Mutating a minibinder against a response regulator receiver protein

The target was a response regulator receiver protein from Ktedonobacteraceae.

Target sequence: MIALVQDNNDLAYVLEKFLEMEHIDATSFPSMLHFNLQRSQGYEMLVVSSDSIIKVGLPLEMLLGSPIPTIVTTAYDEVADWCSEHDISCLLLPFTLHRFLKFLHHNQVQALQA

Starting binder: MRRLNEEEIDELIEDVKRIAREYAGAPDERKKELIRLLVFAVQKDDKDPEIIRRVAKVLGISEEELRRDLEERAKEYYENQ

Structure prediction before any mutation:
Amino acid sequence: MIALVQDNNDLAYVLEKFLEMEHIDATSFPSMLHFNLQRSQGYEMLVVSSDSIIKVGLPLEMLLGSPIPTIVTTAYDEVADWCSEHDISCLLLPFTLHRFLKFLHHNQVQALQA
Amino acid sequence: MRRLNEEEIDELIEDVKRIAREYAGAPDERKKELIRLLVFAVQKDDKDPEIIRRVAKVLGISEEELRRDLEERAKEYYENQ
Repeated sequence: MIALVQDNNDLAYVLEKFLEMEHIDATSFPSMLHFNLQRSQGYEMLVVSSDSIIKVGLPLEMLLGSPIPTIVTTAYDEVADWCSEHDISCLLLPFTLHRFLKFLHHNQVQALQA
Repeated sequence: MRRLNEEEIDELIEDVKRIAREYAGAPDERKKELIRLLVFAVQKDDKDPEIIRRVAKVLGISEEELRRDLEERAKEYYENQ
């Protein structure tokens, strides 16, 4: 089960429908605050937009040391650079659904081998 | 914000075609909505003429109709920010 936390409702909807087409279980959360309340449910991966963290007043540093494999999506080069510096997987917009799926699969494999 | 290169545009068009095939039995409006959302979500404010031409061809609508729909969607998105 993948947790989706996206500030862009259009992207969230498209990603949900694409994952459904791939037969991948996913649950969307309105904000990072809502996801944190459900963190104990045992999600195998978090796909979170940087704005869904920043816009609710949370620091990106909360992602450091997270036990859940995490992919950040962002429109900001500065956020992508920050993620790279801290070894956090990041997809910089724009990206295709093919690239998203490939990236998702790669990161699930990498998390198991870490 | 970077622009999609030729390979990425080809990938995007294949995404659009895949959605169109998967939803072949669905009402045309639902299929068109998903395709428009995909293009808007991954293209952002860049209205690449090649993407517009190829997506409009997949949808069976004019390029001008597609541009108008995407502009309306972008306005709604920014108004709700």

All structures and binding effects described here were computed, and none was measured.

With R18I/I19R in place, the binder was predicted to fall far short of the starting design, which remained the baseline. Binder R18 and I19 had both rested against target M21, and R18 had formed a salt bridge with target E22. The mutant could not be placed reliably on the target. Losing the bridge or putting a charge beside methionine may have hurt, but the two effects could not be separated.

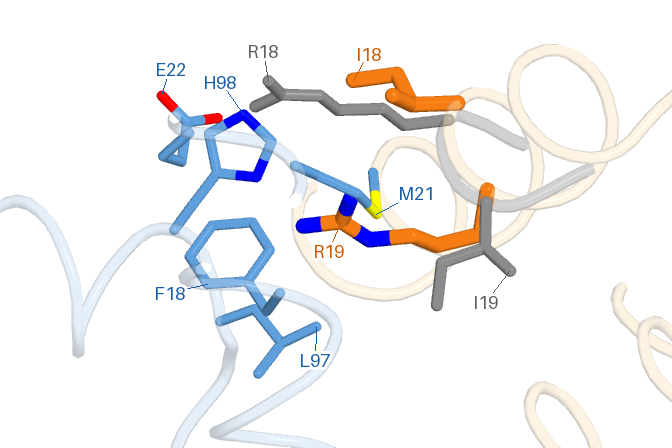
R18I/I19R overlaid on the earlier pose, with old side chains in gray, new ones in orange and target F18, M21, E22, L97 and H98 in blue. Throughout, dashed lines are the polar contacts of just the one model drawn; the text goes by what most predictions agree on, which may be fewer bonds.

Swapped into the baseline, R2N/I19Q severely impaired predicted binding. Binder R2 had lain against target P94 and hydrogen bonded to its backbone, while I19 had covered target M21. No trustworthy binding mode emerged, so I could only infer that polar amides were poor substitutes at one or both sites.

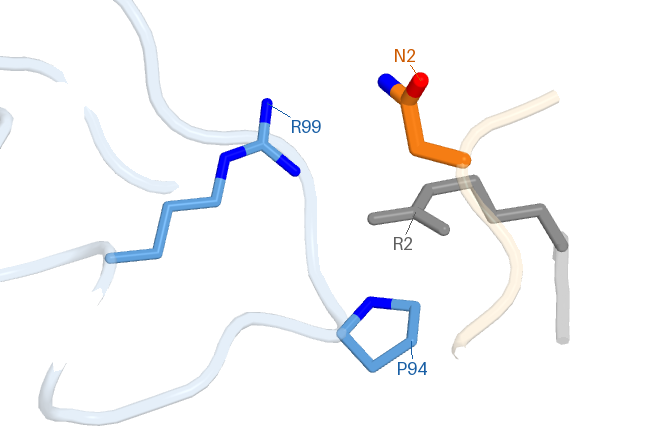
R2N overlaid on the earlier pose, near target P94 and R99.

R2L/E11D probably left the binder holding the target far less tightly, going by the prediction. Leucine could not supply the side-chain hydrogen bond of binder R2, and aspartate shortened binder E11, which had touched and hydrogen bonded to target T96. Either could have mattered, and the mutant's placement was too uncertain to tell.

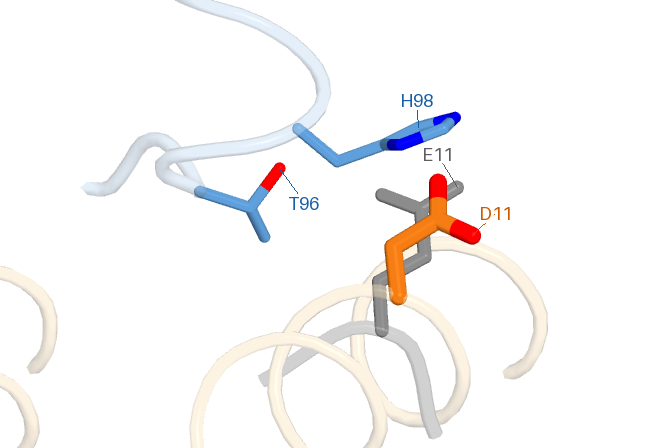
E11D beside target T96 and H98.

With R2K alone, the modelled binder underperformed the baseline. Lysine kept the contact with target P94 and still sat near the like charge of target R99, but the backbone hydrogen bond disappeared. Binder L34 also lost touch with target K17. Positive charge alone apparently did not replace arginine's longer, hydrogen-bonding side chain.

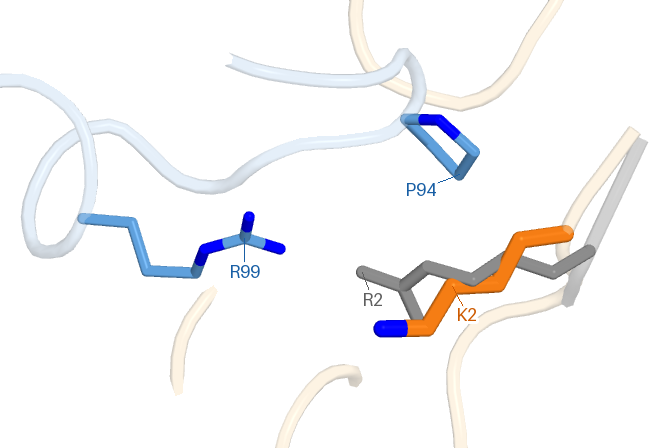
R2K beside target P94 and R99.

Introduced into the baseline, R2Q weakened computed binding. Glutamine removed the repulsion with target R99, but it only grazed target P94 and made no bond to its backbone. This suggested that the hold on P94 was worth more than relief from the nearby charge.

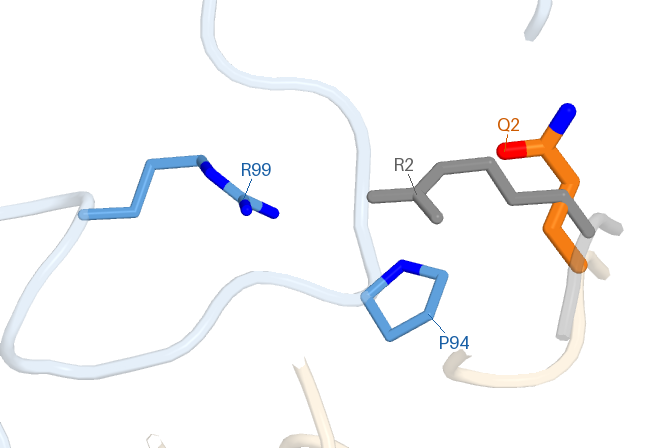
R2Q with target P94 and R99.

R18Y was predicted to leave the binder gripping the target more tightly. Tyrosine kept the contact with target M21, exchanged the salt bridge to target E22 for a hydrogen bond, and added packing against target F18 and H98. A broad ring with a polar tip seemed to suit this mixed surface, even though binder R2 lost its backbone hydrogen bond. R18Y joined the baseline.

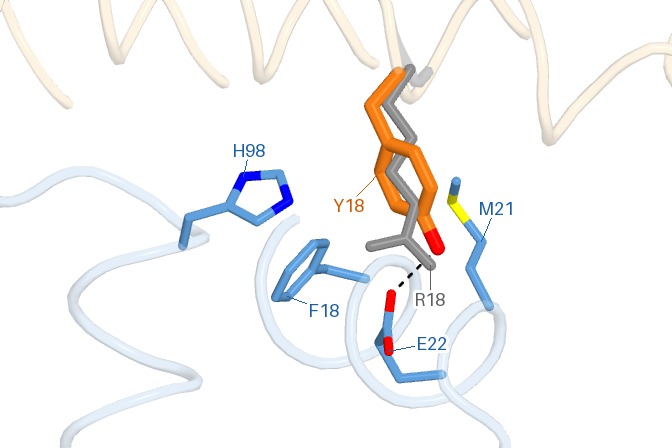
R18Y among target F18, M21, E22 and H98.

With L12W/L37I in place, the binder appeared much weaker than the new baseline in the prediction. Binder L12 had only brushed target T96, whereas L37 had leaned on target D10 and Y13. The mutant gave no dependable complex. Tryptophan's bulk or isoleucine's branching near the helix backbone might have disturbed the fit.

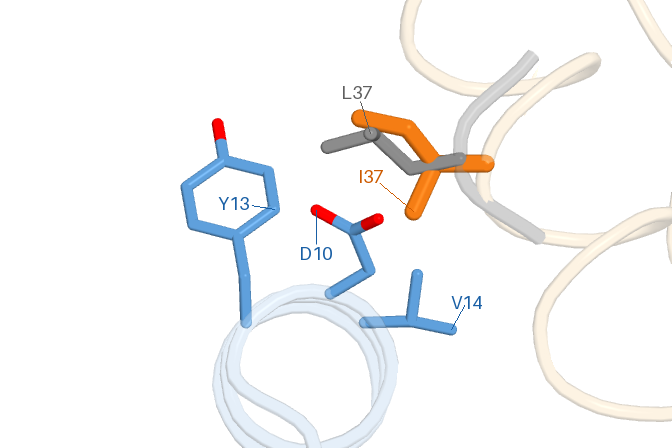
L37I near target D10, Y13 and V14.

Swapped into the baseline, E11L/F40L sharply reduced predicted binding. By then binder E11 had a hydrogen bond to target T96 and a salt bridge to target R99, neither of which leucine could make. Binder F40 had made only glancing contact with target D10. The lost polar contacts were a plausible cause, but the mutant's position was unresolved and neither mutation was tested alone.

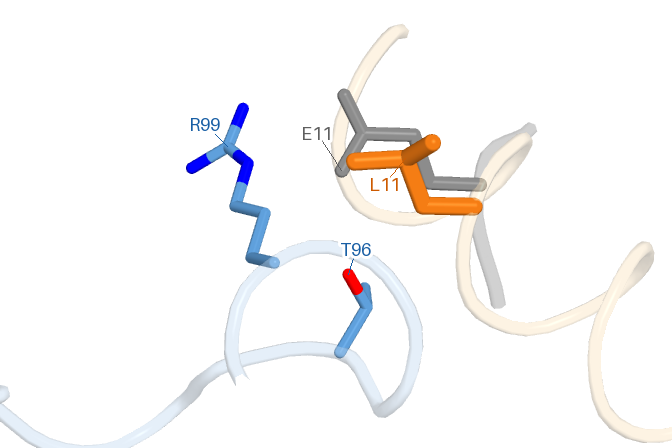
E11L overlaid on the earlier pose, near target T96 and R99.

L37A/V42M probably tightened binding, according to the model. Binder V42 had scarcely reached target P94 and F95, whereas methionine settled against both and against target L93. Alanine at binder position 37 kept target D10 but gave up Y13. Elsewhere, binder F40 closed onto target D10 and binder Q81 hydrogen bonded to target K55, while binder E11 and D15 lost hydrogen bonds to target T96 and the H98 backbone, respectively. Better coverage of the hydrophobic target loop may have helped, as may the room freed by alanine. Both mutations were carried forward.

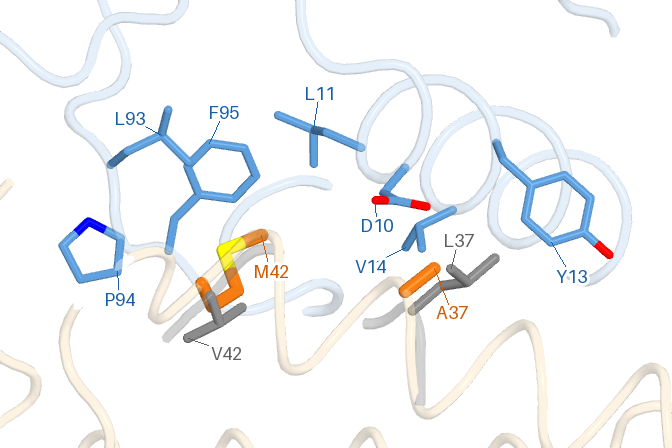
L37A/V42M with target D10, L11, Y13, V14, L93, P94 and F95.

With L4M/E22K added, the binder was predicted to outbind the baseline. Binder M4 lay against target P94 as leucine had, while K22 rested on target M21, which the glutamate had hardly reached. Binder D15 and Q81 also gained packing against target T96 and K55, respectively. Lysine's longer hydrocarbon stem may have suited the methionine, though the gain belonged to the pair, and both were kept.

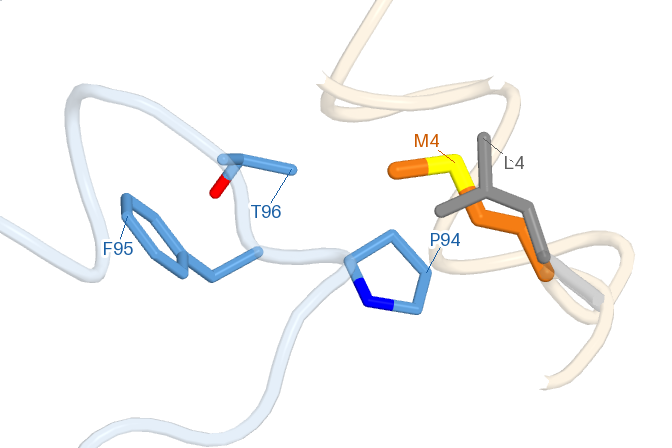
L4M near target P94, F95 and T96.

Brought into the baseline, Y23M/K44M boosted computed binding. Binder M23 touched target M21 as tyrosine had. Binder K44 had skimmed target N8 and A75, and M44 skimmed only N8. These contacts did not explain the improvement, but the mutant became the baseline.

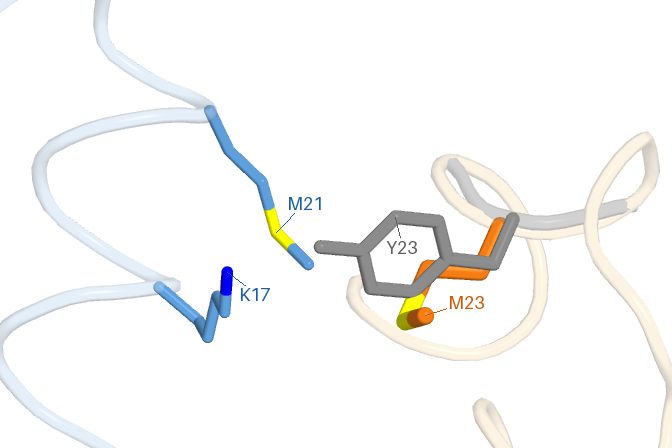
Y23M beside target K17 and M21.

D45E/Y77F was expected to leave the binder holding on about as tightly as before. Binder position 45 had no lasting target contact with either acid. Binder F77 kept its ring against target N8 but lacked the hydroxyl that had bonded to target D7, so that bond seemed dispensable in this pairing. The baseline stayed unchanged.

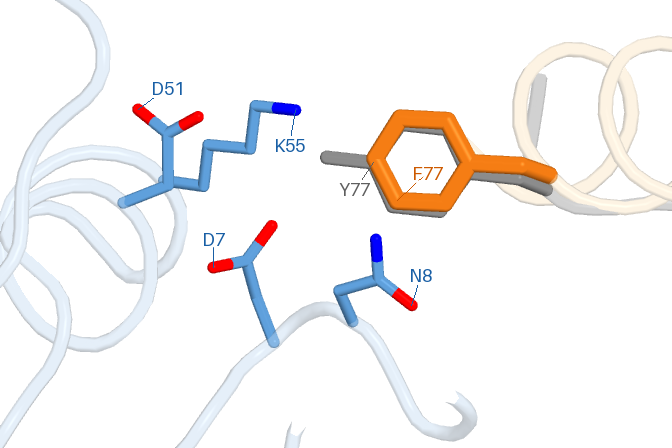
Y77F with target D7, N8, D51 and K55.

With E33L/F40R in place, the modelled binder badly underperformed the baseline. Binder L33 removed a negative charge near target D10 and touched target Y13, while R40 kept the contact F40 had made with target D10 and added a salt bridge. However, binder R73 lost its own bridge to D10, and binder Y77 lost target D7 and N8. The new arginine may have competed with R73 and loosened the binder's fourth helix, so attractive local contacts could have come at a greater cost elsewhere.

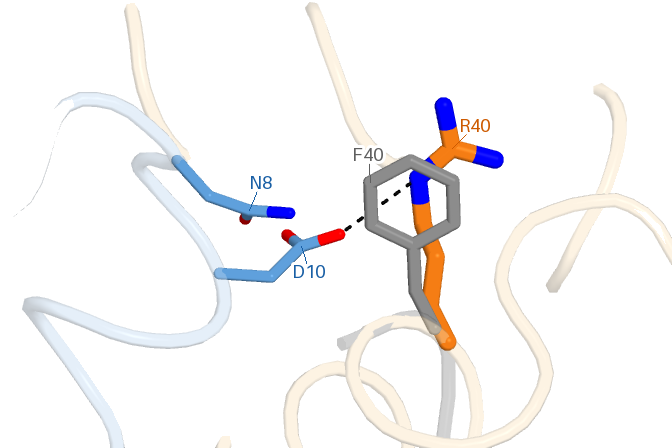
F40R beside target N8 and D10.

Swapped into the baseline, E8Y/F40N greatly impaired predicted binding. Binder Y8 traded a salt bridge with target R99 for packing on target P94, F95 and T96, and binder N40 barely reached target D10. Although some contacts appeared elsewhere, binder M1 and M42 lost target L93, and binder R2 lost P94. Tyrosine may have crowded its neighbors off that loop, though losing the bridge or the F40 ring could also have mattered.

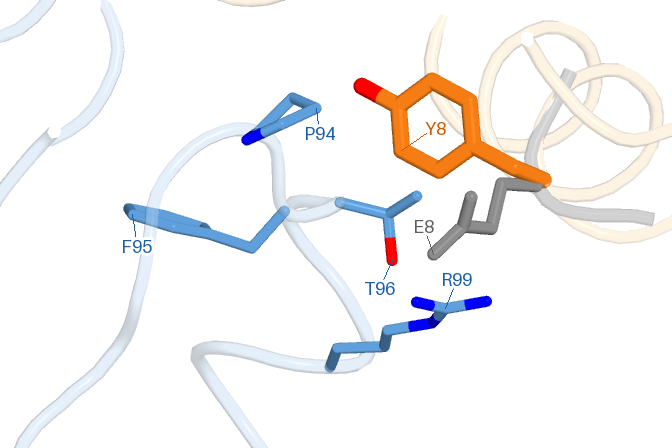
E8Y with target P94, F95, T96 and R99.

K32I/L38K probably left binding far weaker, judging by the computation. Binder position 32 had no consistent target contact before or after. K38 still lay against target V14 and L97, as leucine had, but brought a charge onto a hydrophobic patch, where shedding water would be costly. Binder D15, I19 and M42 also lost packing against target T96, M21 and L93, respectively.

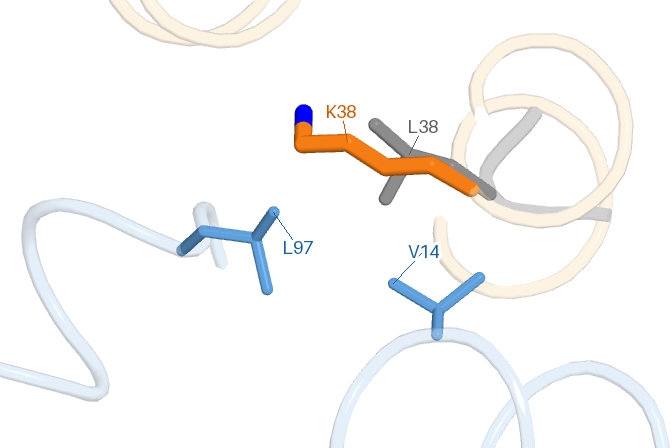
L38K beside target V14 and L97.

With L12A/L38Q in place, the binder was predicted to trail the baseline by a wide margin. Binder position 12 still only brushed target T96, and Q38 retained target V14 and L97. Contacts shifted elsewhere: among other changes, binder R2 regained its bond to the target P94 backbone, while binder M1 lost target L93 and P94. Together with the lysine mutant, this suggested that position 38 needed a nonpolar side chain, although neither replacement was isolated.

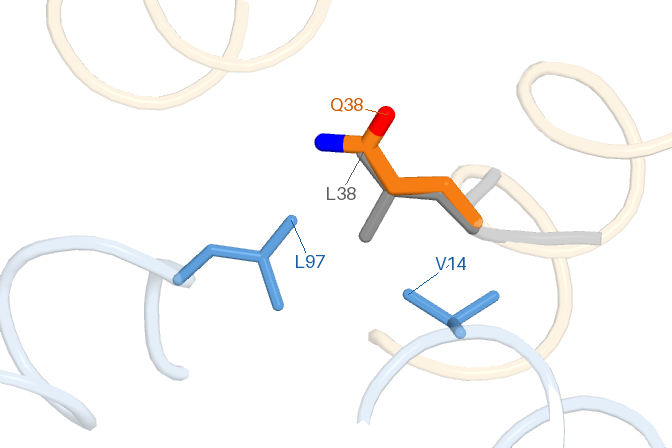
L38Q beside target V14 and L97.

The best design overall carried L4M/R18Y/E22K/Y23M/L37A/V42M/K44M and was predicted to bind far better than the start, with a confidently modelled interface.

Final binder: MRRMNEEEIDELIEDVKYIARKMAGAPDERKKELIRALVFAMQMDDKDPEIIRRVAKVLGISEEELRRDLEERAKEYYENQ

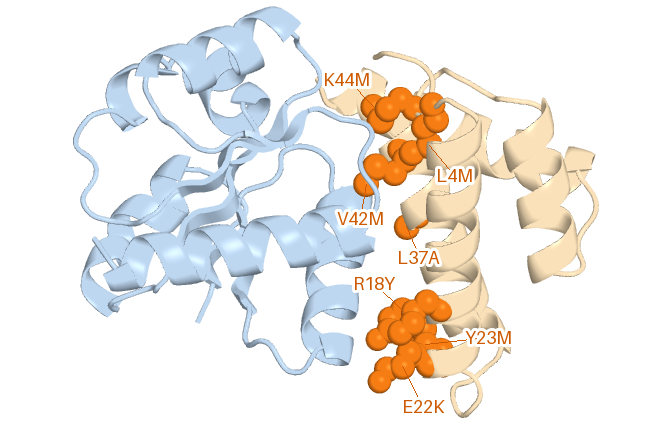
The final complex, with the target in pale blue, the binder in pale orange and the side chains that differ from the start as orange spheres.

Taken together, the predictions favored hydrophobic coverage bordered by polar contacts. On the binder, that meant leucine at 38 against target V14 and L97, methionine at 42 along target L93 to F95 together with a small residue at 37, and side chains with ample nonpolar surface at 19, 22 and 23 around target M21. Tyrosine at 18, the only gain traced to a single mutation, offered a ring for target F18 and H98 and a hydroxyl for target E22.

Around that core, the favored design kept binder R2 on target P94, the acids E8 and E11 by target R99, D15 bonded to target L97 and H98, and F40 and R73 on target D10. The predictions argued against shortening R2 and, with less certainty because the mutations came in pairs, against polar residues at binder positions 19 or 38, replacing the acids at 8 or 11, and giving up the ring at 40, even for a new salt bridge.